Reading a designed binder against a TfoX/Sxy family protein, one change at a time

The target is a TfoX/Sxy family protein from an Amnibacterium species, and the binder is a small designed protein of 75 residues. Every structure here is computed, and each change in binding is predicted, not measured.

Target sequence: MANRVPESDAVFRDVVAGYAGSPAIEVKRMFGSDALCVDGKIACFVNGSGRLVAKLPEETSERLTRVGLAEPMALGGRKPMRGWFSVPLTEEVDWFALAGEAVEHVHALEQDKIDRA

Starting design: DEDEDELSEEDLKKEIVKLIKELRENNPDAEDIVEEIKKEIDKIIEETKDDEDNLEDILFFILTELWDLVEELKK

Predicted structure:
Amino acid sequence: MANRVPESDAVFRDVVAGYAGSPAIEVKRMFGSDALCVDGKIACFVNGSGRLVAKLPEETSERLTRVGLAEPMALGGRKPMRGWFSVPLTEEVDWFALAGEAVEHVHALEQDKIDRA
Amino acid sequence: DEDEDELSEEDLKKEIVKLIKELRENNPDAEDIVEEIKKEIDKIIEETKDDEDNLEDILFFILTELWDLVEELKK
Repeated sequence: MANRVPESDAVFRDVVAGYAGSPAIEVKRMFGSDALCVDGKIACFVNGSGRLVAKLPEETSERLTRVGLAEPMALGGRKPMRGWFSVPLTEEVDWFALAGEAVEHVHALEQDKIDRA
Repeated sequence: DEDEDELSEEDLKKEIVKLIKELRENNPDAEDIVEEIKKEIDKIIEETKDDEDNLEDILFFILTELWDLVEELKK
């Protein structure tokens, strides 16, 4: 559908393969794009600009933003989507590790919601 | 105004509608493709509507994909 960045898509495909063995983890495909999900919720995906878009814990997003490796996810000058950040494919960033942090974060949020139900 | 700096489900849906409208206006010869995109979006929303937290993230994902498509076609 959208014009994609092949190197970023290939790296993300490897990240997804590394996490695919867990029972709670699944991949959802929409518009020709794959999103890594846990507990039925989206944790991260790669956008058309080749950046990893991930729902990250505040301590991680603050650290990465401070050093210029993450940006709050906002489209066209709109309000940022709370909790979502975009991260470039660079040597300073480990997408595999960040995807794991996103998965753990989303899983923890879902567990907190279930425990309060 | 700053107390409403977060995108709500309704805000996300409105932005999606605006991007579909922009896609149609900028690509008048591609109405068949635009209609297919709209049908897929409507189906995803219907399948997710009872899971409110997931719906917001799904709408955000849809918006991201539409934004990328609209920007690419301006080139």

How does the starting design sit? Its third helix does most of the work. Phe60 and Phe61 of the binder lie against a greasy patch of the target made of Met30, Ala35, Ile42, Phe45, Val53, Met73, Met81 and Trp84. Further along the same helix, Leu63 and Trp67 rest on the target's Leu75. Around this core the binder is strongly acidic and the target is basic. Binder residues Glu6, Asp11, Glu15, Asp51 and Asp57 form salt bridges with target residues Arg82, Lys79, Arg78, Lys41 and Lys55. The second helix adds Ile37, Ile41 and Ile44, which reach the target's Phe31 and Met30. Each design below is compared with the parent sequence, meaning the best one so far.

1. Does Phe60Leu/Phe61Ala/Ile62Ala/Trp67Phe improve, impair or maintain binding? It likely impairs it, and by a large margin, so the starting design remains the parent sequence. All four positions are on the third helix. In the parent sequence, Phe60 and Phe61 fill the greasy patch, Ile62 touches the target's Phe31, and Trp67 covers Leu75 and Gly76. With the changes, the model no longer places the binder reliably, so no new contacts can be read. Three of the four changes clearly shrink a greasy side chain, and the lost bulk may be what hurts, but the blame can't be divided among them.

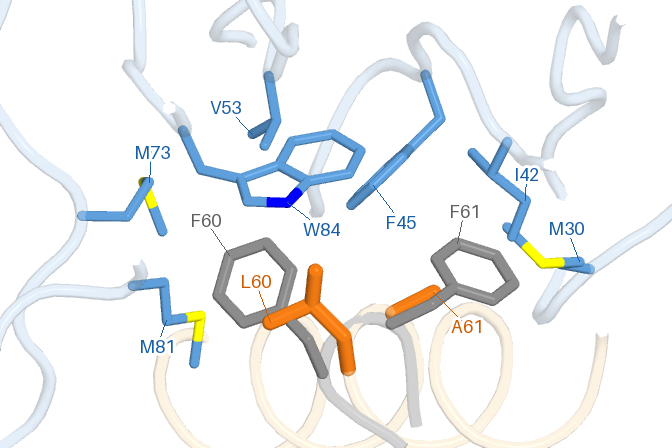
The Phe60Leu and Phe61Ala changes, with the old side chains in gray, the new ones in orange and the target's Met30, Ile42, Phe45, Val53, Met73, Met81 and Trp84 in blue. The close-ups each come from a single predicted structure, whose polar contacts are dashed; the description keeps to bonds found in a majority of the models.

2. Would you expect Leu7Met to loosen this binder's hold on the target? No, the prediction is that it tightens it, and Met7 is carried forward. Residue 7 is in the loop before the first helix. Leu7 lies against the target's Lys79, and Met7 does the same while also gaining a hydrogen bond between its own backbone and that of Pro80. Both side chains are greasy and similar in size, so the gain may come from how the loop settles more than from new side-chain chemistry.

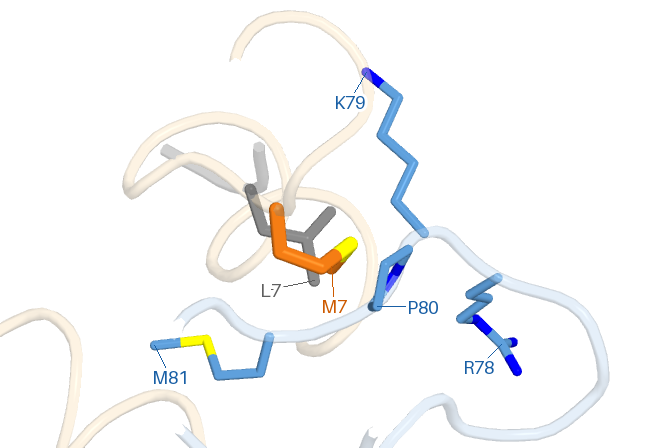
The Leu7Met change beside the target's Arg78, Lys79, Pro80 and Met81.

3. Set against the parent sequence, does the Glu6Tyr/Trp67Phe version bind better? Yes, predicted binding improves, and both changes are carried forward. Glu6, in the same loop, contacts the target's Arg82. Tyr6 covers both Pro80 and Arg82. At the far end of the interface, Trp67 rests on Leu75, while Phe67 reaches Leu75 and Gly76. A tyrosine ring can lie against both a proline and an arginine, which may make up for the lost negative charge. The two changes arrive together, so neither can claim the gain alone.

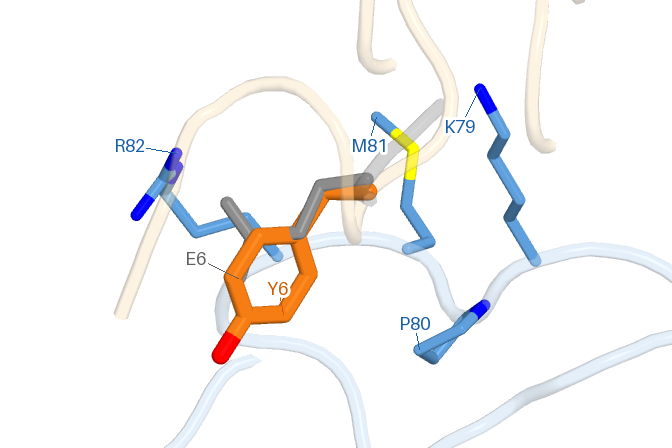
The Glu6Tyr change beside the target's Lys79, Pro80, Met81 and Arg82.

4. Does Tyr6Gln/Phe61Ala improve, impair or maintain binding? It likely impairs it, again by a large margin, and the parent sequence stands. Gln6 gives up the contacts with Pro80 and Arg82 for a single hydrogen bond to the backbone of Arg82. Ala61 keeps only Phe45 out of a set that included Met30, Ala35 and Ile42. Met7 also loses its contacts with Lys79 and Pro80, while Glu65 picks up Met30 and Gly32. Both changes remove an aromatic ring, and that shared loss is a reasonable suspect, though the pair doesn't show which one matters more.

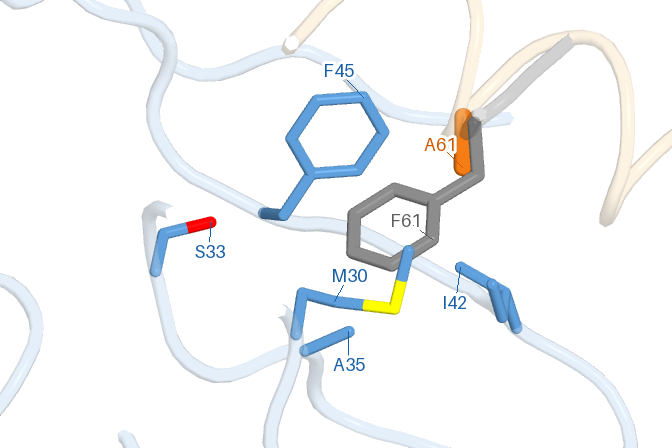
The Phe61Ala change beside the target's Met30, Ser33, Ala35, Ile42 and Phe45.

5. Would you expect Glu2Gln/Leu69Glu to loosen the hold? No, the hold is predicted to stay about the same, so the parent sequence is kept. Residue 2, near the start of the binder, only grazes the target's Arg82 before and after. Leu69, late in the third helix, has a faint contact with Met1, whereas Glu69 forms hydrogen bonds to the backbone of Met1 and Ala2. Those extra bonds bring no predicted benefit, perhaps because this site is at the edge and open to water.

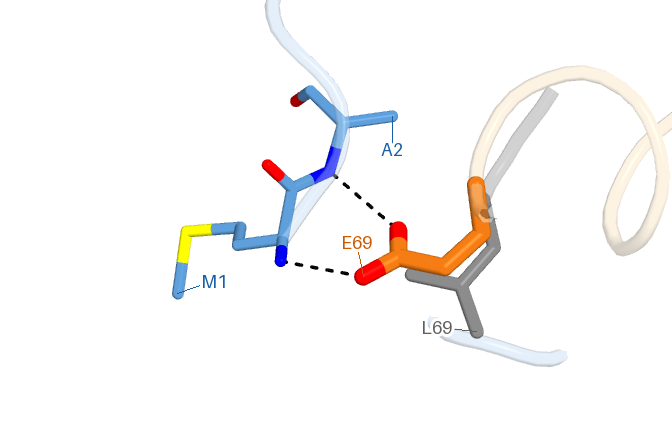
The Leu69Glu change beside the target's Met1 and Ala2.

6. Compared with the parent sequence, does the Asp57Ile/Leu63Ile version bind better? No, predicted binding declines sharply, and neither change is kept. Asp57, on the third helix, holds a salt bridge with the target's Lys55 and a hydrogen bond with Trp84. Ile57 touches Ile42, Phe45 and Trp84 instead, but cannot make either polar contact. Residue 63 stays on Leu75. Elsewhere, Ile37 and Ile41 lose Phe31, and Asp51 loses its salt bridge with Lys113. Giving up a negative charge beside a lysine is a likely part of the cost, though two changes were made at once.

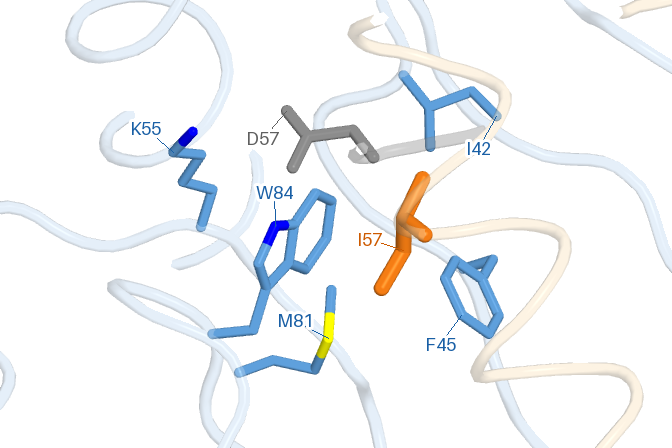
The Asp57Ile change beside the target's Ile42, Phe45, Lys55, Met81 and Trp84.

7. Does Ile33Glu improve, impair or maintain binding? It likely maintains it, and the parent sequence stays as it is. Residue 33 is on the second helix and has no lasting contact with the target, either as isoleucine or as glutamate. With nothing from the target nearby, even a switch from greasy to charged has little to act on at the interface.

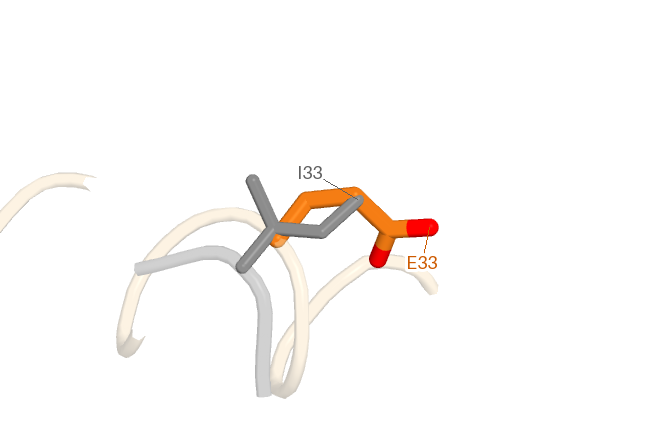
The Ile33Glu change, with no target residue close enough to be drawn.

8. Would you expect Glu72Ala to loosen the hold? No, the hold is predicted to be essentially unchanged, and the parent sequence is kept. Residue 72 is near the end of the third helix. Glu72 rests against the target's Ala2, and so does the much smaller Ala72. Because the parent sequence has no salt bridge here, removing the charge gives up little.

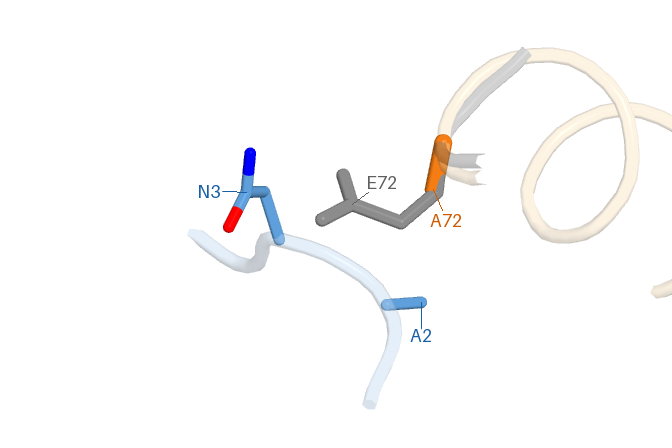
The Glu72Ala change beside the target's Ala2 and Asn3.

9. Set against the parent sequence, does the Leu63Ile version bind better? No, predicted binding declines, and leucine stays. Both side chains touch the target's Leu75, and the only contact lost is a neighboring one, between the binder's Thr64 and that same Leu75. Leucine and isoleucine match in size and greasiness but differ in shape, so a slightly poorer fit is possible. The contacts alone don't settle it. This change was also half of the earlier pair with Asp57Ile, so it may account for some of that larger drop.

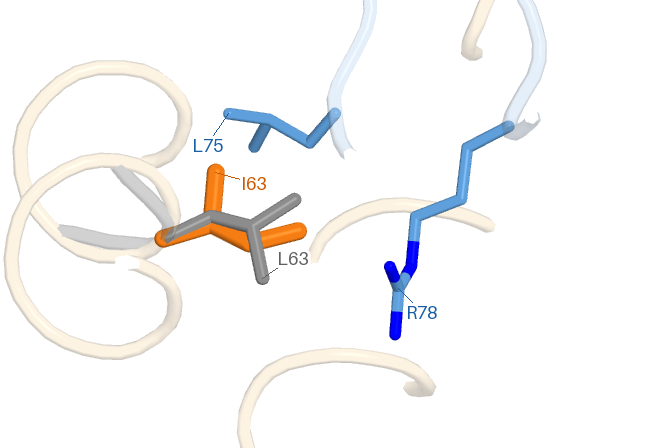
The Leu63Ile change beside the target's Leu75 and Arg78.

10. Does Phe60Leu, made alone, improve, impair or maintain binding? It likely maintains it, and the parent sequence keeps its phenylalanine. Leu60 lets go of the target's Phe45 and Val53 but holds Met73, Met81 and Trp84. Nearby, Asp57 touches Lys55 and Thr64 gains Asn47. Leucine is smaller but still greasy, which seems to be enough here. It also suggests that Phe60Leu by itself does not explain the collapse of the first design.

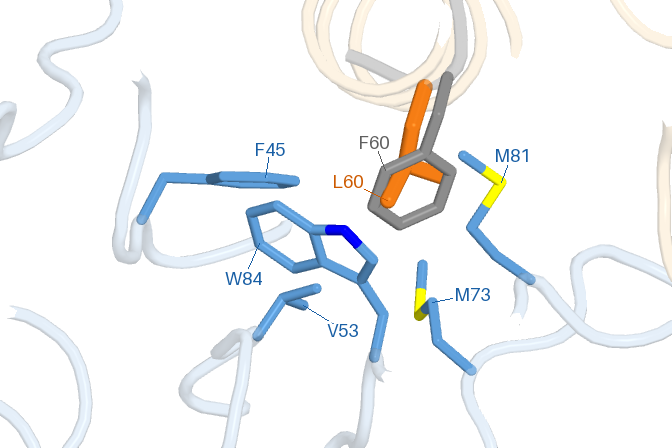
The Phe60Leu change beside the target's Phe45, Val53, Met73, Met81 and Trp84.

11. Would you expect Met7Trp to loosen the hold? Yes, it is predicted to loosen, and methionine stays. This is surprising on the contacts alone. Trp7 keeps the backbone bond to Pro80, adds a side-chain hydrogen bond to the backbone of Lys79, and spreads over Arg78, Lys79, Pro80 and Met81. The one listed loss is that Glu15 no longer lies against Arg78. The bulky tryptophan may crowd its neighbors, but the contacts do not prove it.

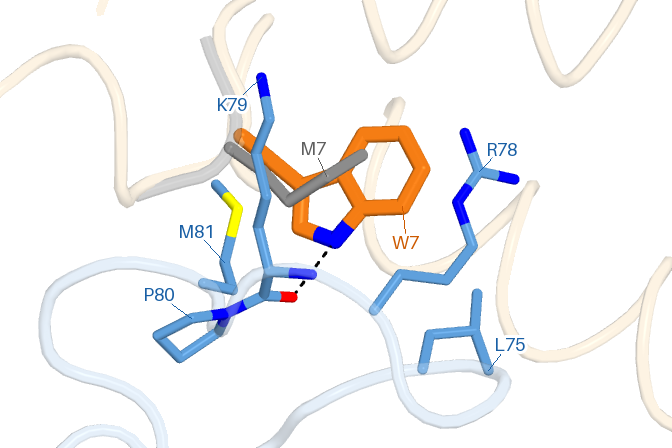
The Met7Trp change beside the target's Leu75, Arg78, Lys79, Pro80 and Met81.

12. Set against the parent sequence, does the Asn54Ile/Phe60Leu/Thr64Val/Phe67Gly version bind better? No, predicted binding falls far below, and none of the four is kept. All are on the third helix. Ile54 has only a light touch on Gly40 and Lys41, where Asn54 rests firmly on Lys41. Leu60 keeps Met81 and Trp84 but loses Phe45, Val53 and Met73. Val64 keeps Phe45 and Leu75 and adds Asn47. Gly67, with no side chain, loses Leu75 and Gly76 altogether. Phe60Leu was tolerated alone, so the trouble probably lies in the other changes or in the combination.

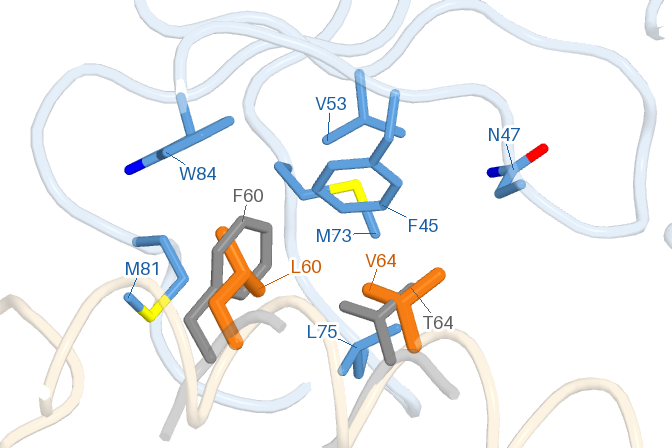
The Phe60Leu and Thr64Val changes beside the target's Phe45, Asn47, Val53, Met73, Leu75, Met81 and Trp84.

13. Does Asp1Phe improve, impair or maintain binding? It likely maintains it, so the parent sequence is unchanged. Asp1, the first residue of the binder, has no lasting contact, while Phe1 reaches the target's Pro80. A chain end is usually flexible, so holding a ring in place there may cost about as much as the contact returns.

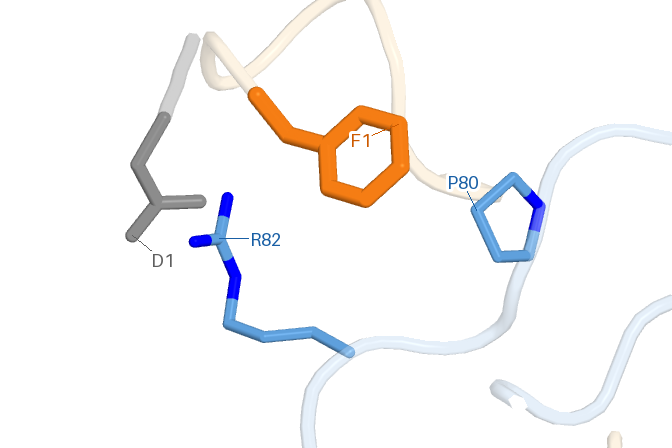
The Asp1Phe change beside the target's Pro80 and Arg82.

14. Would you expect Phe61Met to loosen the hold? No, it is predicted to hold about as well, and the parent sequence keeps Phe61. Met61 touches Met30, Ala35, Ile42 and Phe45, just as the phenylalanine does, and adds Ser33. Methionine is long and greasy, so it can still fill this pocket. The ring therefore doesn't seem essential at this position, although both designs that put the much smaller alanine here fared far worse alongside other changes.

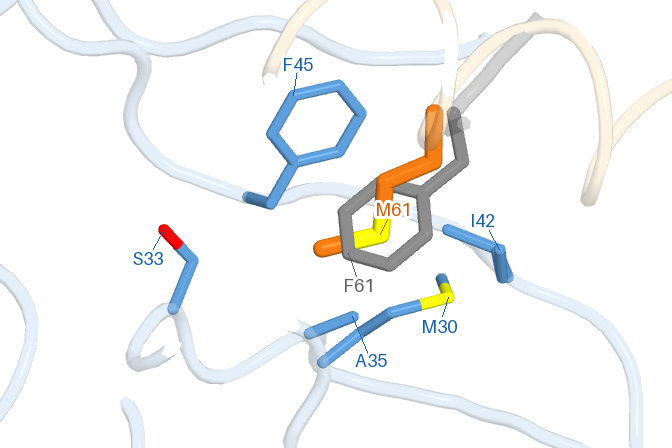
The Phe61Met change beside the target's Met30, Ser33, Ala35, Ile42 and Phe45.

15. Set against the parent sequence, does the Asp11Glu version bind better? No, predicted binding is on a par, and aspartate stays. Residue 11 is on the first helix. Both acids form a salt bridge with the target's Lys79, and the longer Glu11 also lies along that lysine. The binder's Lys75 gains a hydrogen bond with the target's Asn3. The negative charge is the same in both versions, which probably explains the even result.

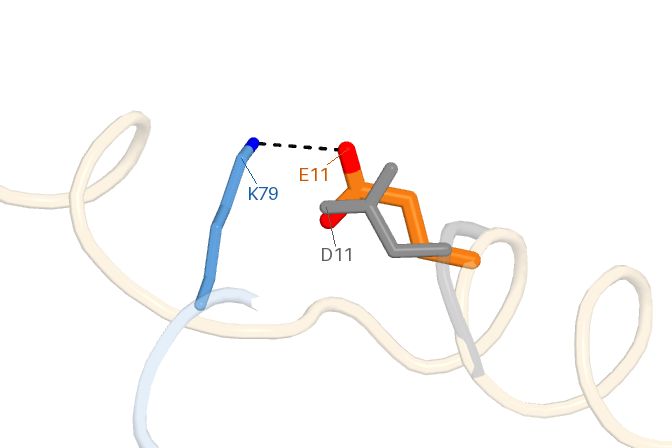
The Asp11Glu change beside the target's Lys79.

16. Does Glu2Asp/Asp29Ser/Glu65Lys/Glu72Ala improve, impair or maintain binding? It likely improves it, and all four changes are carried forward. Residue 2 still only grazes Arg82, and residue 29, in a loop, has no lasting contact either way. Ala72 makes only a faint contact with Met1, and Glu72Ala had little effect alone. The clearest shift is at residue 65 on the third helix. Glu65 has a salt bridge with the target's Arg4 and contacts Phe31 and Ser33. Lys65 gives up Arg4, keeps a hydrogen bond to Ser33, gains another to the backbone of Val46, and lies against Phe45. Those polar contacts may repay the lost salt bridge, but the four changes were not separated.

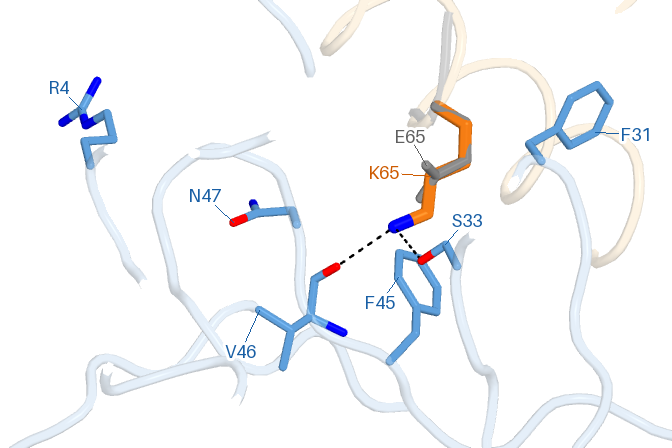
The Glu65Lys change beside the target's Arg4, Phe31, Ser33, Phe45, Val46 and Asn47.

17. Would you expect Glu15Asn/Glu40Gln/Asp51Ile/Phe67Ile to loosen the hold? Yes, it is predicted to loosen, and none of the four is kept. Asn15 still meets Arg78 through a hydrogen bond but loses the salt bridge. Gln40 touches Phe31 just as Glu40 does. Ile51 gives up salt bridges with Lys41 and Lys113 and keeps only a slight contact with Lys41. Ile67 holds Leu75 but loses Gly76. Removing negative charge from beside basic target residues is a plausible cause, though the changes can't be told apart.

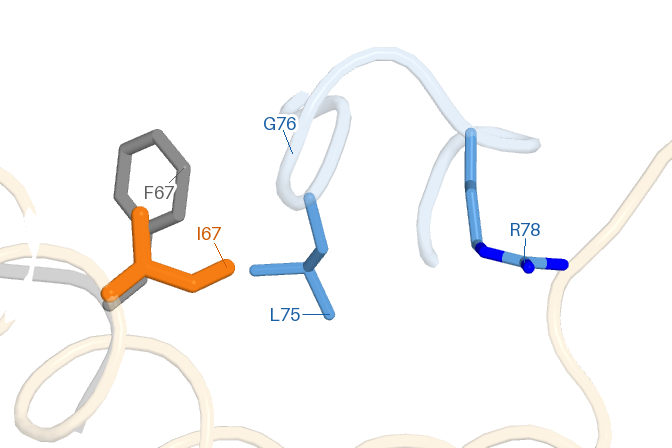
The Phe67Ile change beside the target's Leu75, Gly76 and Arg78.

The best design overall is therefore the parent sequence that came out of the Glu65Lys group. It carries Glu2Asp, Glu6Tyr, Leu7Met, Asp29Ser, Glu65Lys, Trp67Phe and Glu72Ala, and its binding is predicted to be far better than that of the starting design.

Best design: DDDEDYMSEEDLKKEIVKLIKELRENNPSAEDIVEEIKKEIDKIIEETKDDEDNLEDILFFILTKLFDLVEALKK

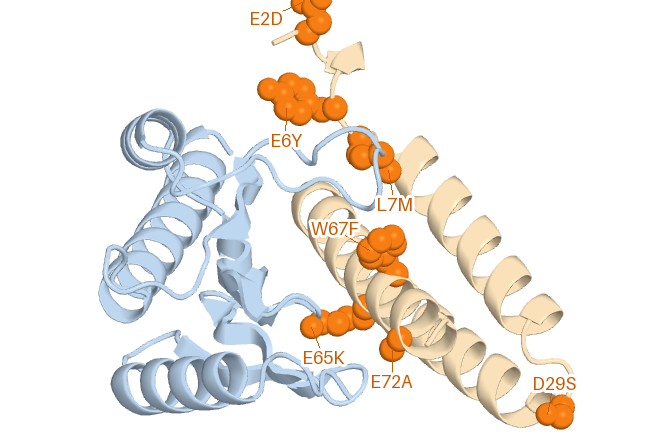
The whole complex, with the target in pale blue, the binder in pale orange and the side chains that differ from the starting design as orange spheres.

What does this target want from a binder? The predictions favor a greasy third helix against the patch around Phe45, Met81 and Trp84. Position 60 accepts phenylalanine or leucine, and position 61 accepts phenylalanine or methionine. Alanine at 61 is best avoided, though it was only tried alongside other changes. Position 63 favors leucine over isoleucine. Position 67 seems to want a ring over Leu75 and Gly76, since the designs with glycine or isoleucine there did worse, but always in company.

Around that core, the target's lysines and arginines call for acids. Asp57 faces Lys55, Asp11 faces Lys79, Glu15 faces Arg78, and Asp51 faces Lys41 and Lys113. At position 11, aspartate and glutamate serve equally well. Replacing the acids at 57 or 51 with isoleucine looks unwise, although neither swap was tested alone. Position 65 is an exception worth remembering, because lysine there came with a predicted gain, again as part of a group.

In the first loop, methionine at 7 is favored over both leucine and tryptophan, and tyrosine at 6 looks useful over Pro80 and Arg82. Positions 1, 33 and 72 matter little to predicted binding, so they offer room for other needs. A final caution is that more contacts do not always mean a better prediction, as tryptophan at position 7 shows.